The target is the glutathione-dependent formaldehyde-activating protein (GFA) from Alphaproteobacteria.

Target sequence: MKSPMTGGCLCGAVRYEASGQPAMQGVCHCRNCQKQAGTAFSMIVGVPEAAVTVSGTPATYIDHGESGNEVRREFCATCGSPLFSKVAAMPGMVFIKAGTLDDTSGFAPAFQVWAKSRQDWIDLGAVPAFDTNPG

Starting nanobody, numbered sequentially along the chain: QLQLVETGGGLVKPGGSLRLSCVVSGFTINDFYMAWVRQAPGKELEWVSSIVPTNGVTYYEDSVKGRFTISTDNAKNTLYLQMSSLKPEDTAVYYCARFDISGTYRMYWGQGTQVTVSS

Modelled complex:
């Protein structure tokens, strides 16, 4: 990934810059990710929250996982672009929606999770796949 | 029961080396995205390094890149962090962590091991 990573929502009201290299790059096929992203799967880049500078104020949807863990799903209130996910159980981490990056050419997912929920027409080739996120 | 046990911390002089180990039970480390995180006194948790065990892809925070190496031994169900060229700024409690990044977003971690880098 090119550093710093820059991006923002469709309308430009929310912008961000993330320094350093990503902690992870991946794809999630679970149904929650499909709905939240409005796509066949979610593409994420995980970075330390301290490395991210945000201009503008995203709106927040507070979601809870099956374990009761709070998930903060942040998006642009003006144009709807999903931007960030922040998880109470993973303090200090931000998961950027990779489609909002200014330069997407460096996105290289190292894994895909919840492959059992993958839509039948999707093929990510050699990217290692896990049927679920076990545990 | 799911358990992560970190060992290998200690007191070391600047420039020294340590190897941290995390022995895992209750799950297979090769099935999960694994990481080392740390917390220095009075600071927030800091991500140090991550590994995707099946293809060996690794990630490092910039301040440790070139000095730290993350690895696994799947036969022993153990995650390692080889630390070299240690600096006082590396002083922290180091935790082994397992992430669940789909839908539920859970993290499991151990009790940590103290690393102190001091003259």
């Amino acid at each position: 990934m090119k550093s710093p990573m820059t991006g923002g929502c469709l309308c430009g009201a929310v912008r961000y810059e993330a320094s350093g290299q990503p902690a992870m790059q991946g794809v999630c096929h679970c149904r929650n990710c499909q709905k939240q992203a409005g796509t066949a799967f979610s593409m994420i880049v995980g970075v330390p929250e301290a490395a991210v500078t945000v201009s503008g104020t995203p709106a927040t949807y507070i979601d809870h996982g099956e374990s009761g863990n709070e998930v903060r799903r942040e998006f642009c209130a003006t144009c709807g672009s999903p931007l960030f996910s922040k998880v109470a159980a993973m303090p200090g981490m931000v998961f950027i929606k990779a489609g909002t990056l200014d330069d997407t050419s460096g996105f290289a997912p190292a894994f895909q999770v919840w492959a059992k929920s993958r839509q039948d027409w999707i093929d990510l080739g050699a990217v290692p796949a896990f049927d679920t996120n076990p545990g | 029961q799911l358990q992560l046990v970190e060992t290998g911390g200690g007191l070391v002089k600047p420039g020294g080396s340590l190897r941290l180990s995390c022995v895992v039970s209750g799950f297979t480390i090769n099935d999960f995205y694994m990481a080392w995180v740390r917390q220095a006194p009075g600071k927030e948790l800091e991500w140090v390094s991550s590994i995707v065990p099946t293809n060996g892809v690794t990630y490092y925070e910039d301040s440790v890149k070139g000095r730290f190496t993350i690895s696994t031994d799947n036969a022993k169900n153990t995650l390692y962090l080889q630390m070299s060229s240690l600096k006082p700024e590396d002083t922290a409690v180091y935790y082994c962590a397992r992430f669940d990044i789909s839908g539920t977003y859970r993290m499991y971690w151990g009790q940590g091991t103290q690393v102190t880098v001091s003259s």

All structures and outcomes here are computed predictions, and none has been confirmed by experiment.

## Trial 1: T54R and G103R

Arginine replaces the binder's Thr54 in CDR2 and Gly103 in CDR3. Their original contacts are unknown because the starting design cannot be placed reliably on the target. The variant is predicted to bind far more tightly, and it becomes the reference, the design on which further replacements are made.

Binder Arg54 rests on target Pro128 and Phe130 and hydrogen-bonds to the Ala129 backbone. Binder Arg103 lies against target Cys30, Glu66 and Trp114, with a salt bridge and a backbone hydrogen bond to Glu66. Either long side chain could be helping to settle the pose.

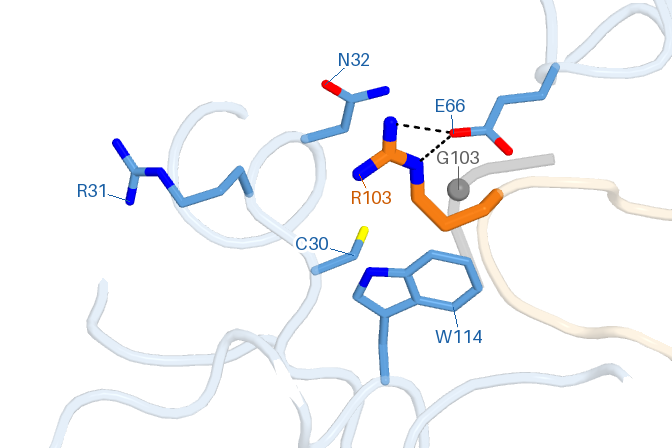
G103R is shown near target Cys30, Glu66 and Trp114, with the old residue in gray, the new one in orange and target residues in blue. In every panel, a dashed line is a polar contact in that particular model; the text goes by what most predictions agree on, which may be fewer bonds.

## Trial 2: I101L and S102F

In CDR3, binder Ile101 touches target Met24, Phe111 and Val113, and the backbone of binder Ser102 hydrogen-bonds to target Asn133. The binder bearing these replacements is predicted to underperform the reference and is set aside.

Leu101 trades target Val113 for Met90 and Phe95, while Phe102 reaches target Cys28, Cys33, Ile44 and Val113. The added hydrophobic contact does not explain the loss, though a bulky ring at 102 may strain the loop.

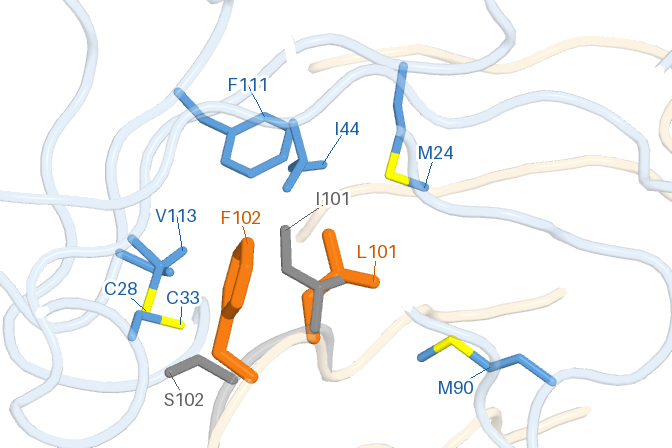
I101L and S102F are shown with target Met24, Cys28, Ile44 and Phe111.

## Trial 3: Y33L and F99Y

Binder Tyr33 in CDR1 touches target Met24 and hydrogen-bonds to the Ala23 backbone, while binder Phe99 in CDR3 touches target Met90. This form is expected to grip the target more tightly and becomes the reference.

Leu33 gives up the hydrogen bond but meets both Met24 and Phe111 of the target. Tyr99 sits against target Met24 and Met93. The pair probably fits this nonpolar patch better, although their contributions cannot be separated.

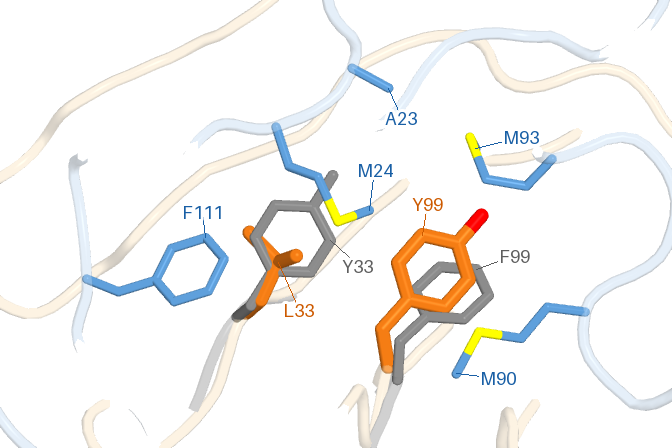
Y33L and F99Y are shown with target Met24, Met90, Met93 and Phe111.

## Trial 4: D100E and Y105L

In CDR3, binder Asp100 touches target Asn133. Binder Tyr105 lies on target Val71 and Val87 and hydrogen-bonds to Arg73 and, through its backbone, to Asn69. The variant is expected to bind far less tightly than the reference and is dropped.

Glu100 gains a hydrogen bond to target Asn133. Leu105 touches target Val87 and Phe95 but loses the tyrosine's hydrogen bonds. That loss is a plausible cause, as is the longer side chain at 100.

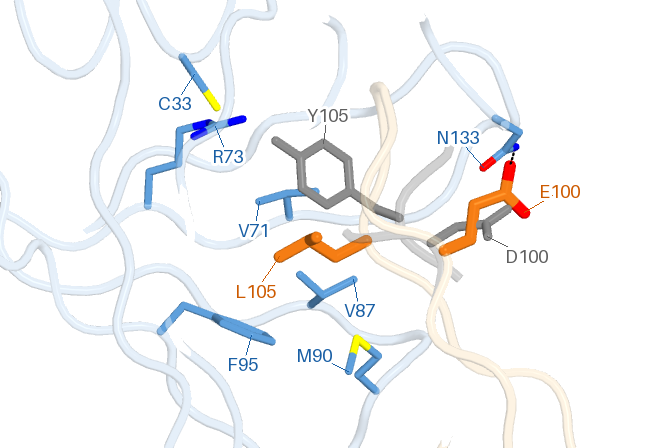
Y105L and D100E are shown with target Val71, Arg73, Val87 and Asn133.

## Trial 5: Y59I and R106M

Binder Tyr59 in CDR2 lies along target Pro22 to Gln25 and hydrogen-bonds to the Gln25 backbone. Binder Arg106 in CDR3 only grazes target Ser67, Asn69, Ala89 and Met90. With both replacements, the binder is predicted to fall far short of the reference, which stays.

No reliable pose emerges. Tyrosine had the closer contacts, so a branched isoleucine may be a poor substitute for its flat ring.

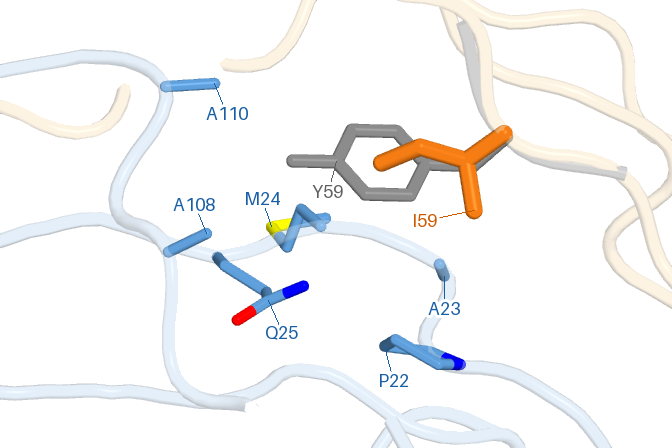
Y59I is laid onto the earlier design's pose beside target Pro22 to Gln25.

## Trial 6: Y59R and S102M

Binder Tyr59 covers target Pro22 to Gln25, while binder Ser102 touches target Val113 and bonds through its backbone to Asn133. This form is modelled as gripping far less tightly and is not kept.

Again the binder cannot be placed with confidence. A charge against the largely nonpolar stretch, extra bulk at 102, or both may be responsible.

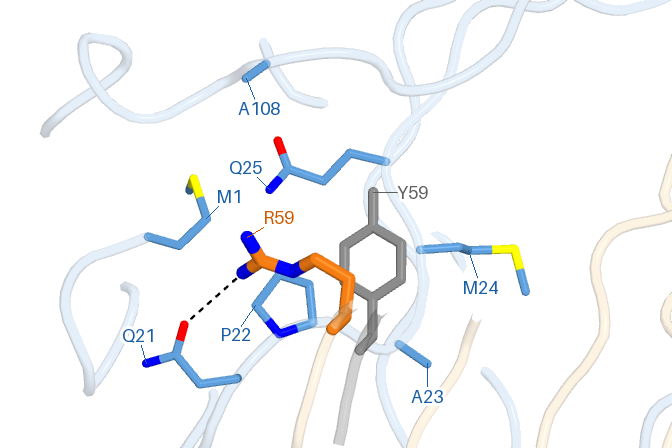
Y59R is shown with target Pro22, Ala23, Met24 and Gln25.

## Trial 7: I101F and S102G

In the current reference, binder Ile101 sits among target Met24, Met90, Phe95, Phe111 and Val113, and binder Ser102 contacts target Val113 and Asn133. The variant is predicted to bind more tightly, and both replacements carry forward.

Phe101 exchanges target Val113 for Ile44, and its backbone hydrogen-bonds to target Trp114 and Asn133. Gly102 makes only glancing contact, and binder Met107 now meets target Met90. The ring probably fills the hydrophobic pocket better, with glycine perhaps giving the loop room to adjust.

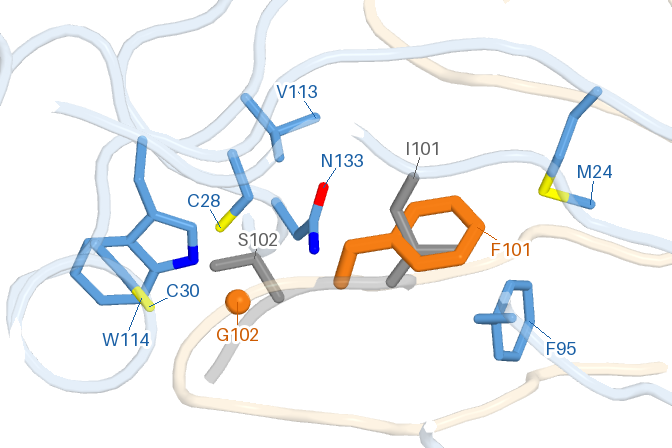
I101F and S102G are shown with target Met24, Phe95, Trp114 and Asn133.

## Trial 8: V57Y and Y59N

In CDR2, binder Val57 touches target Ala110, and binder Tyr59 covers target Pro22, Ala23 and Met24. The binder carrying this pair is predicted to underperform the reference by a wide margin and is discarded.

Tyr57 keeps target Ala110 and hydrogen-bonds to Gln25. Asn59 holds only target Pro22, bonding to its backbone, and binder Met107 leaves target Met90. The new hydrogen bonds apparently cannot make up for the lost nonpolar coverage.

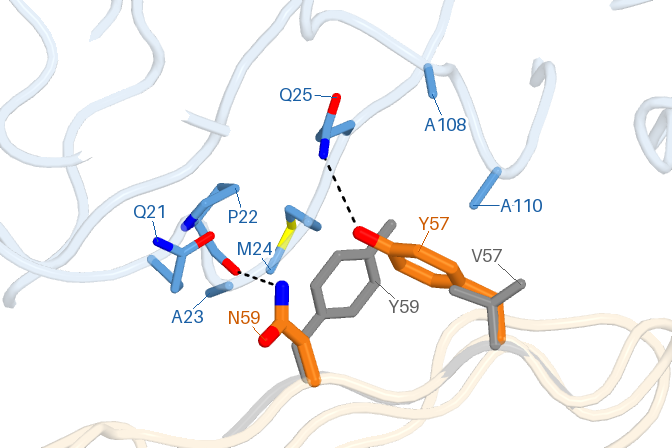
Y59N and V57Y are shown with target Pro22, Met24, Gln25 and Ala110.

## Trial 9: R54M and D100G

Binder Arg54 rests on target Pro128 and Phe130, and binder Asp100 on target Asn133. This form has a far weaker predicted grip, so the reference stands.

Met54 keeps the arginine's partners, whereas Gly100 loses target Asn133 and merely brushes Met90. Binder Phe101 gains target Val113. Glycine at 100 may loosen CDR3, though the change at 54 cannot be excluded.

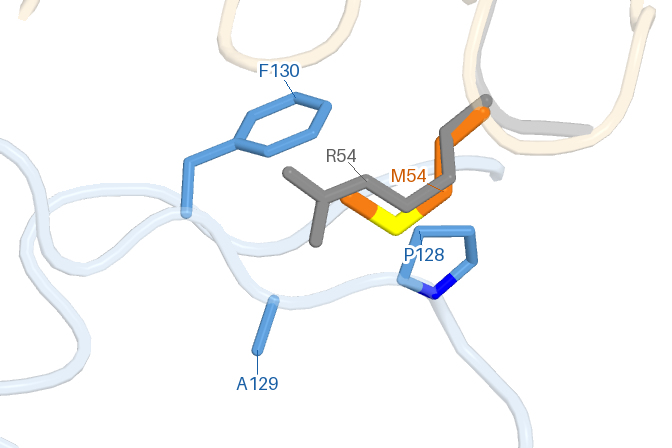
R54M is shown with target Pro128, Ala129 and Phe130.

## Trial 10: Y99S and T104Y

Binder Tyr99 touches target Met24 and Met90, and the backbone of binder Thr104, also in CDR3, hydrogen-bonds to target Ser67. The variant is predicted to bind less tightly than the reference and is not retained.

Tyr104 keeps that bond and adds target Glu66, Trp114 and Asn133. However, Ser99 scarcely reaches target Met90, and binder Phe101 loses target Ile44. Uncovering the methionines probably costs more than the new ring returns.

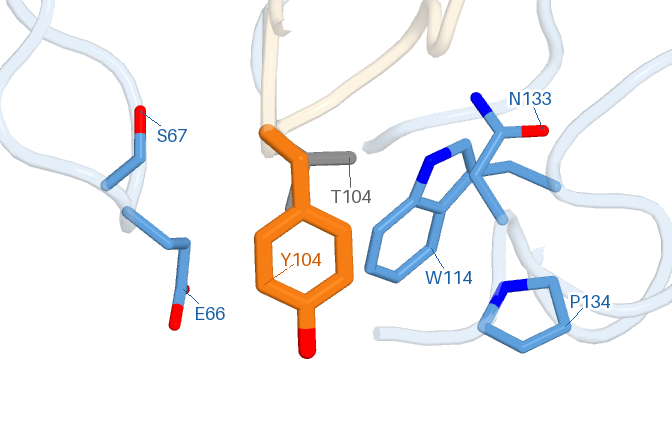
T104Y is shown with target Glu66, Ser67, Trp114 and Asn133.

## Trial 11: L33F and D100Q

Binder Leu33 contacts target Met24 and Phe111, and binder Asp100 contacts target Asn133. The binder bearing both replacements trails the reference in the prediction and is set aside.

The new residues keep the same partners, but binder Tyr99, Phe101 and Thr104 lose their respective contacts with target Met24, Ile44 and Ser67. A larger ring at 33 or a longer, neutral residue at 100 may nudge CDR3 out of place.

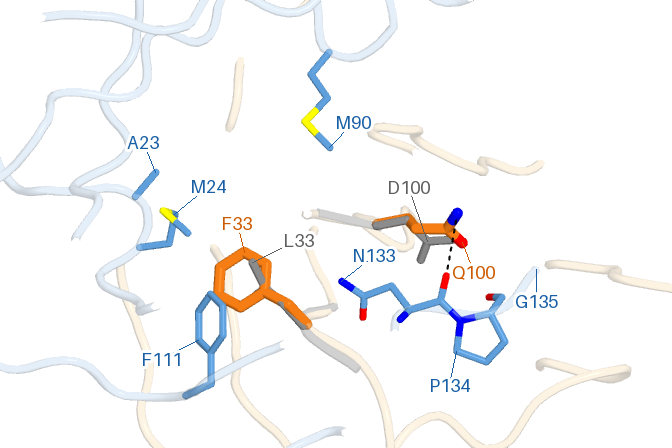
D100Q and L33F are shown with target Met24, Phe111 and Asn133.

## Trial 12: R98E and R103H

Binder Arg98 in CDR3 just brushes target Pro134. Binder Arg103 touches target Cys30 and Trp114 and forms a salt bridge with Glu66. This form is expected to grip about as tightly as the reference, which is retained.

Glu98 has no consistent contact, and His103 only skims the target. Binder Tyr105 loses its hydrogen bonds, while the backbones of binder Thr104 and Met107 gain bonds to target Asn69 and Ala89 respectively. These may compensate, and the salt bridge appears dispensable in this setting.

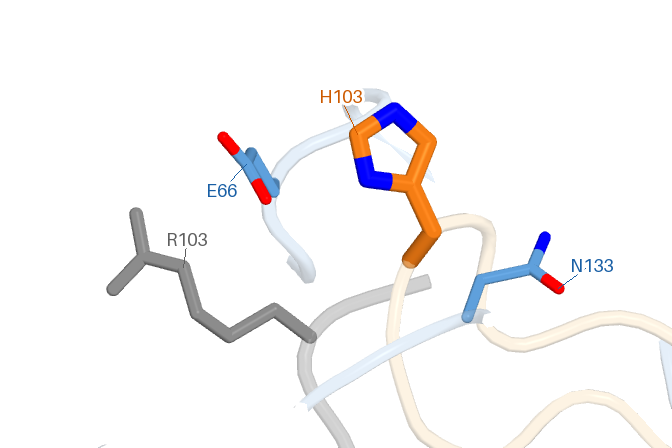
R103H is shown near target Glu66 and Asn133, with the old binder laid onto the new pose.

## Trial 13: G102F and Y105D

Binder Gly102 lightly touches target Cys28, Cys30, Trp114 and Asn133. Binder Tyr105 covers target Val71 and Val87 and bonds to Asn69 and Arg73. The variant is predicted to bind far less tightly than the reference and is dropped.

Asp105 leaves the valines and Arg73 for the target loop from Gly65 to Asn69. Phe102 finds little to hold, and binder Leu33, Phe101 and Arg103 lose contacts. A short acid probably suits the valine surface poorly, and bulk at 102 may add strain.

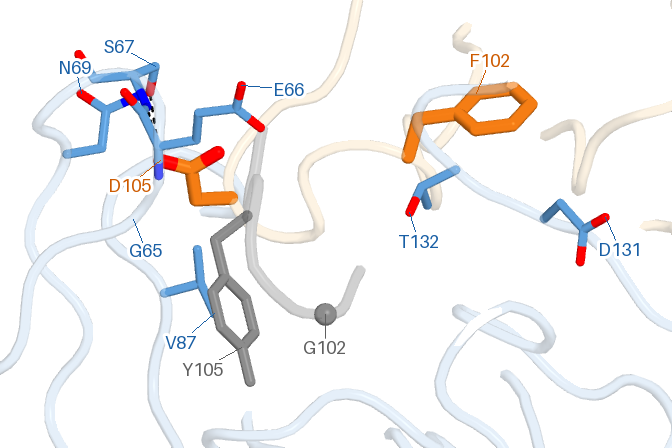
Y105D and G102F are shown with target Gly65, Glu66, Ser67, Asn69 and Val87.

## Trial 14: D31W and S50M

Binder Asp31 in CDR1 grazes target Phe130, and binder Ser50 in CDR2 hydrogen-bonds to the backbone of target Ala23. This binder is computed to perform far worse than the reference and is not kept.

Trp31 finds no lasting partner, and Met50 trades the hydrogen bond for contact with target Met93. Binder Arg54, Tyr99 and Phe101 lose target Phe130, Met24 and Ile44 respectively. Methionine may be too large for the serine's site, disturbing the wider fit.

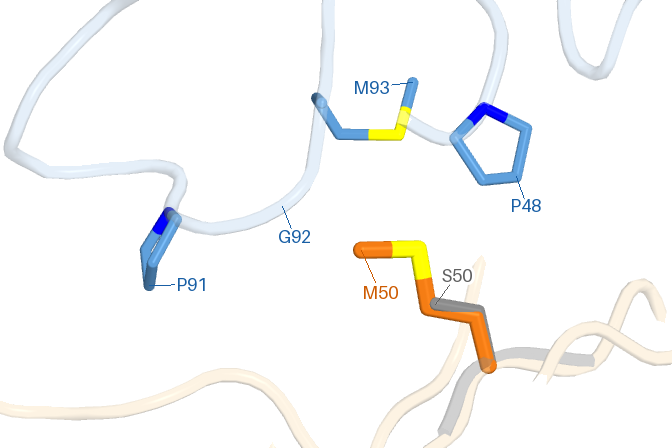
S50M is shown near target Pro48, Pro91 and Met93, with the old binder laid onto the new pose.

## Trial 15: G102S and R103G

Both replacements restore starting residues. Binder Gly102 skims the target around Cys28 and Asn133, while binder Arg103 engages target Cys30, Glu66 and Trp114. This form is predicted to grip less tightly, so the reference stays.

Ser102 touches target Asn133, but Gly103 hardly meets the target. Binder Phe101 gains target Val113 but loses Ile44 and its bond to Asn133, and binder Thr104 loses its bond to target Ser67. Moving the glycine along the loop probably changes how its neighbours sit.

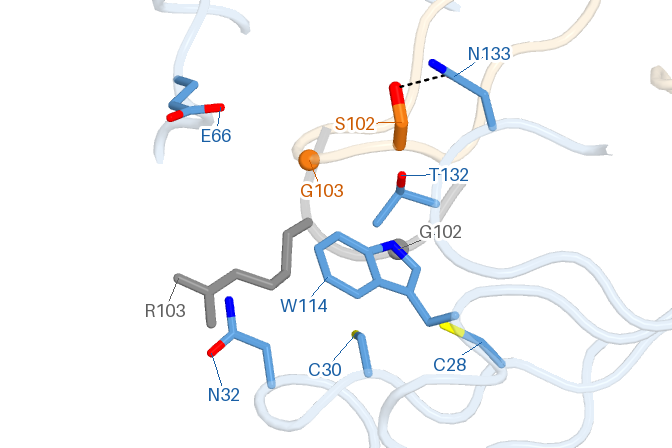
R103G and G102S are shown with target Cys30, Glu66, Trp114 and Asn133.

## Trial 16: R54V and F101Y

Binder Arg54 lies on target Pro128 and Phe130, and binder Phe101 sits among target Met24, Ile44, Met90, Phe95 and Phe111. The variant is expected to bind about as tightly as the reference, which remains in place.

Val54 keeps only target Pro128, and Tyr101 contacts target Cys28, Ile44 and Phe95. Binder Tyr99 gains target Met93, and binder Thr104 bonds to target Asn133. The pocket seems to accept either ring, and a charge at 54 appears unnecessary here, although opposing effects could be cancelling.

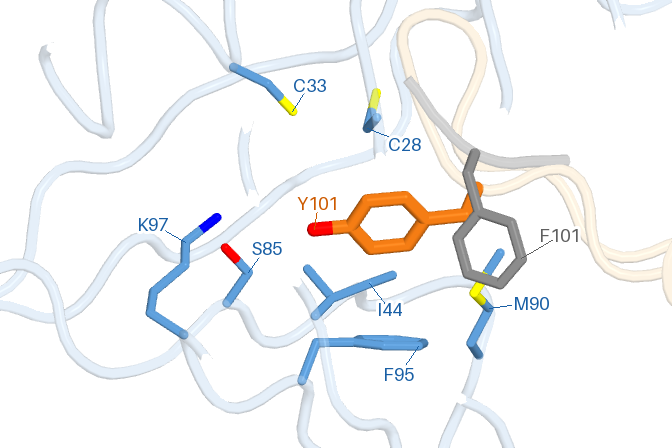
F101Y is shown with target Cys28, Ile44, Met90 and Phe95.

## Trial 17: D31L and Y59L

Binder Asp31 just reaches target Phe130, and binder Tyr59 spans target Pro22 to Met24. The binder bearing both leucines is predicted to underperform the reference greatly and is discarded.

The pose shifts, with Leu31 on target Phe130 and Leu59 over at target Gly92 and Met93. The binder's framework Trp47 leaves target Ala23 and Pro48 for Pro91. This fits the idea that Tyr59 helps set the binder's orientation.

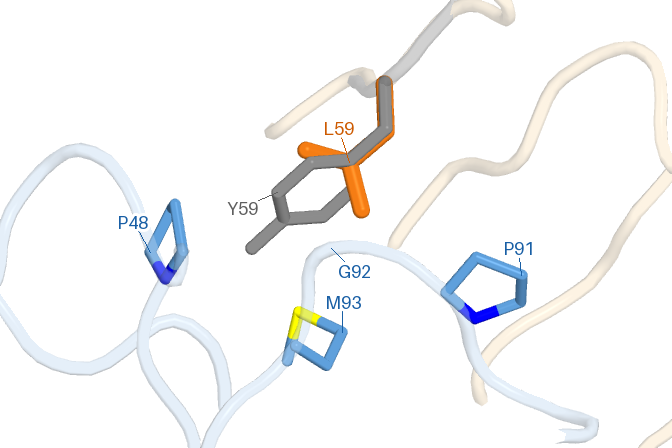
Y59L is shown near target Pro48, Gly92 and Met93, with the old binder laid onto the new pose.

## Final design

The best design is the reference from trial 7, carrying Y33L, T54R, F99Y, I101F, S102G and G103R. Its interface is confidently modelled, and it is predicted to bind far better than the starting nanobody.

Final sequence: QLQLVETGGGLVKPGGSLRLSCVVSGFTINDFLMAWVRQAPGKELEWVSSIVPRNGVTYYEDSVKGRFTISTDNAKNTLYLQMSSLKPEDTAVYYCARYDFGRTYRMYWGQGTQVTVSS

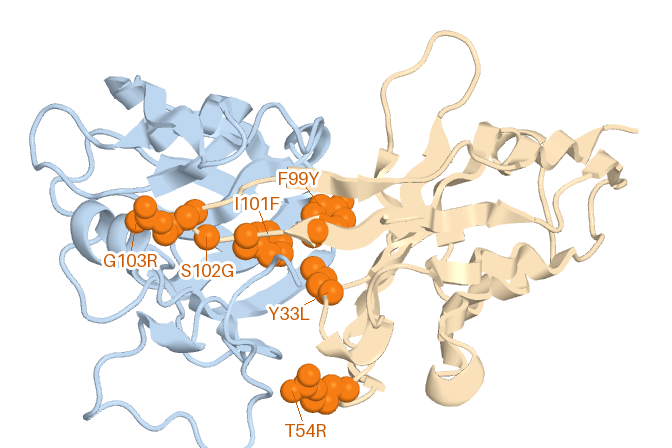
The whole final complex is shown with the target in pale blue, the binder in pale orange and side chains that differ from the start as orange spheres.

## What this target wants from a binder

Because the replacements come in pairs, preferences at single positions are inferred. The predictions favor nonpolar coverage of target Met24, Ile44, Met90, Phe95 and Phe111, supplied by binder Leu33, Tyr99 and an aromatic ring at 101. They also favor binder Tyr59 along target Pro22 to Met24, and binder Tyr105 on target Val71 and Val87, within reach of Arg73.

Around these, the favored binder has a short aspartate at 100, glycine at 102 and a small hydrogen-bonding serine at 50. Arginine suits 54 and 103, although variants containing Val54 or His103 do about as well.

The predictions argue against replacing binder Tyr59, Asp100 or Tyr105, adding bulk at 50 or 102, shrinking 99, or returning 103 to glycine. Extra contacts tend not to help when they come at the expense of the existing aromatic fit.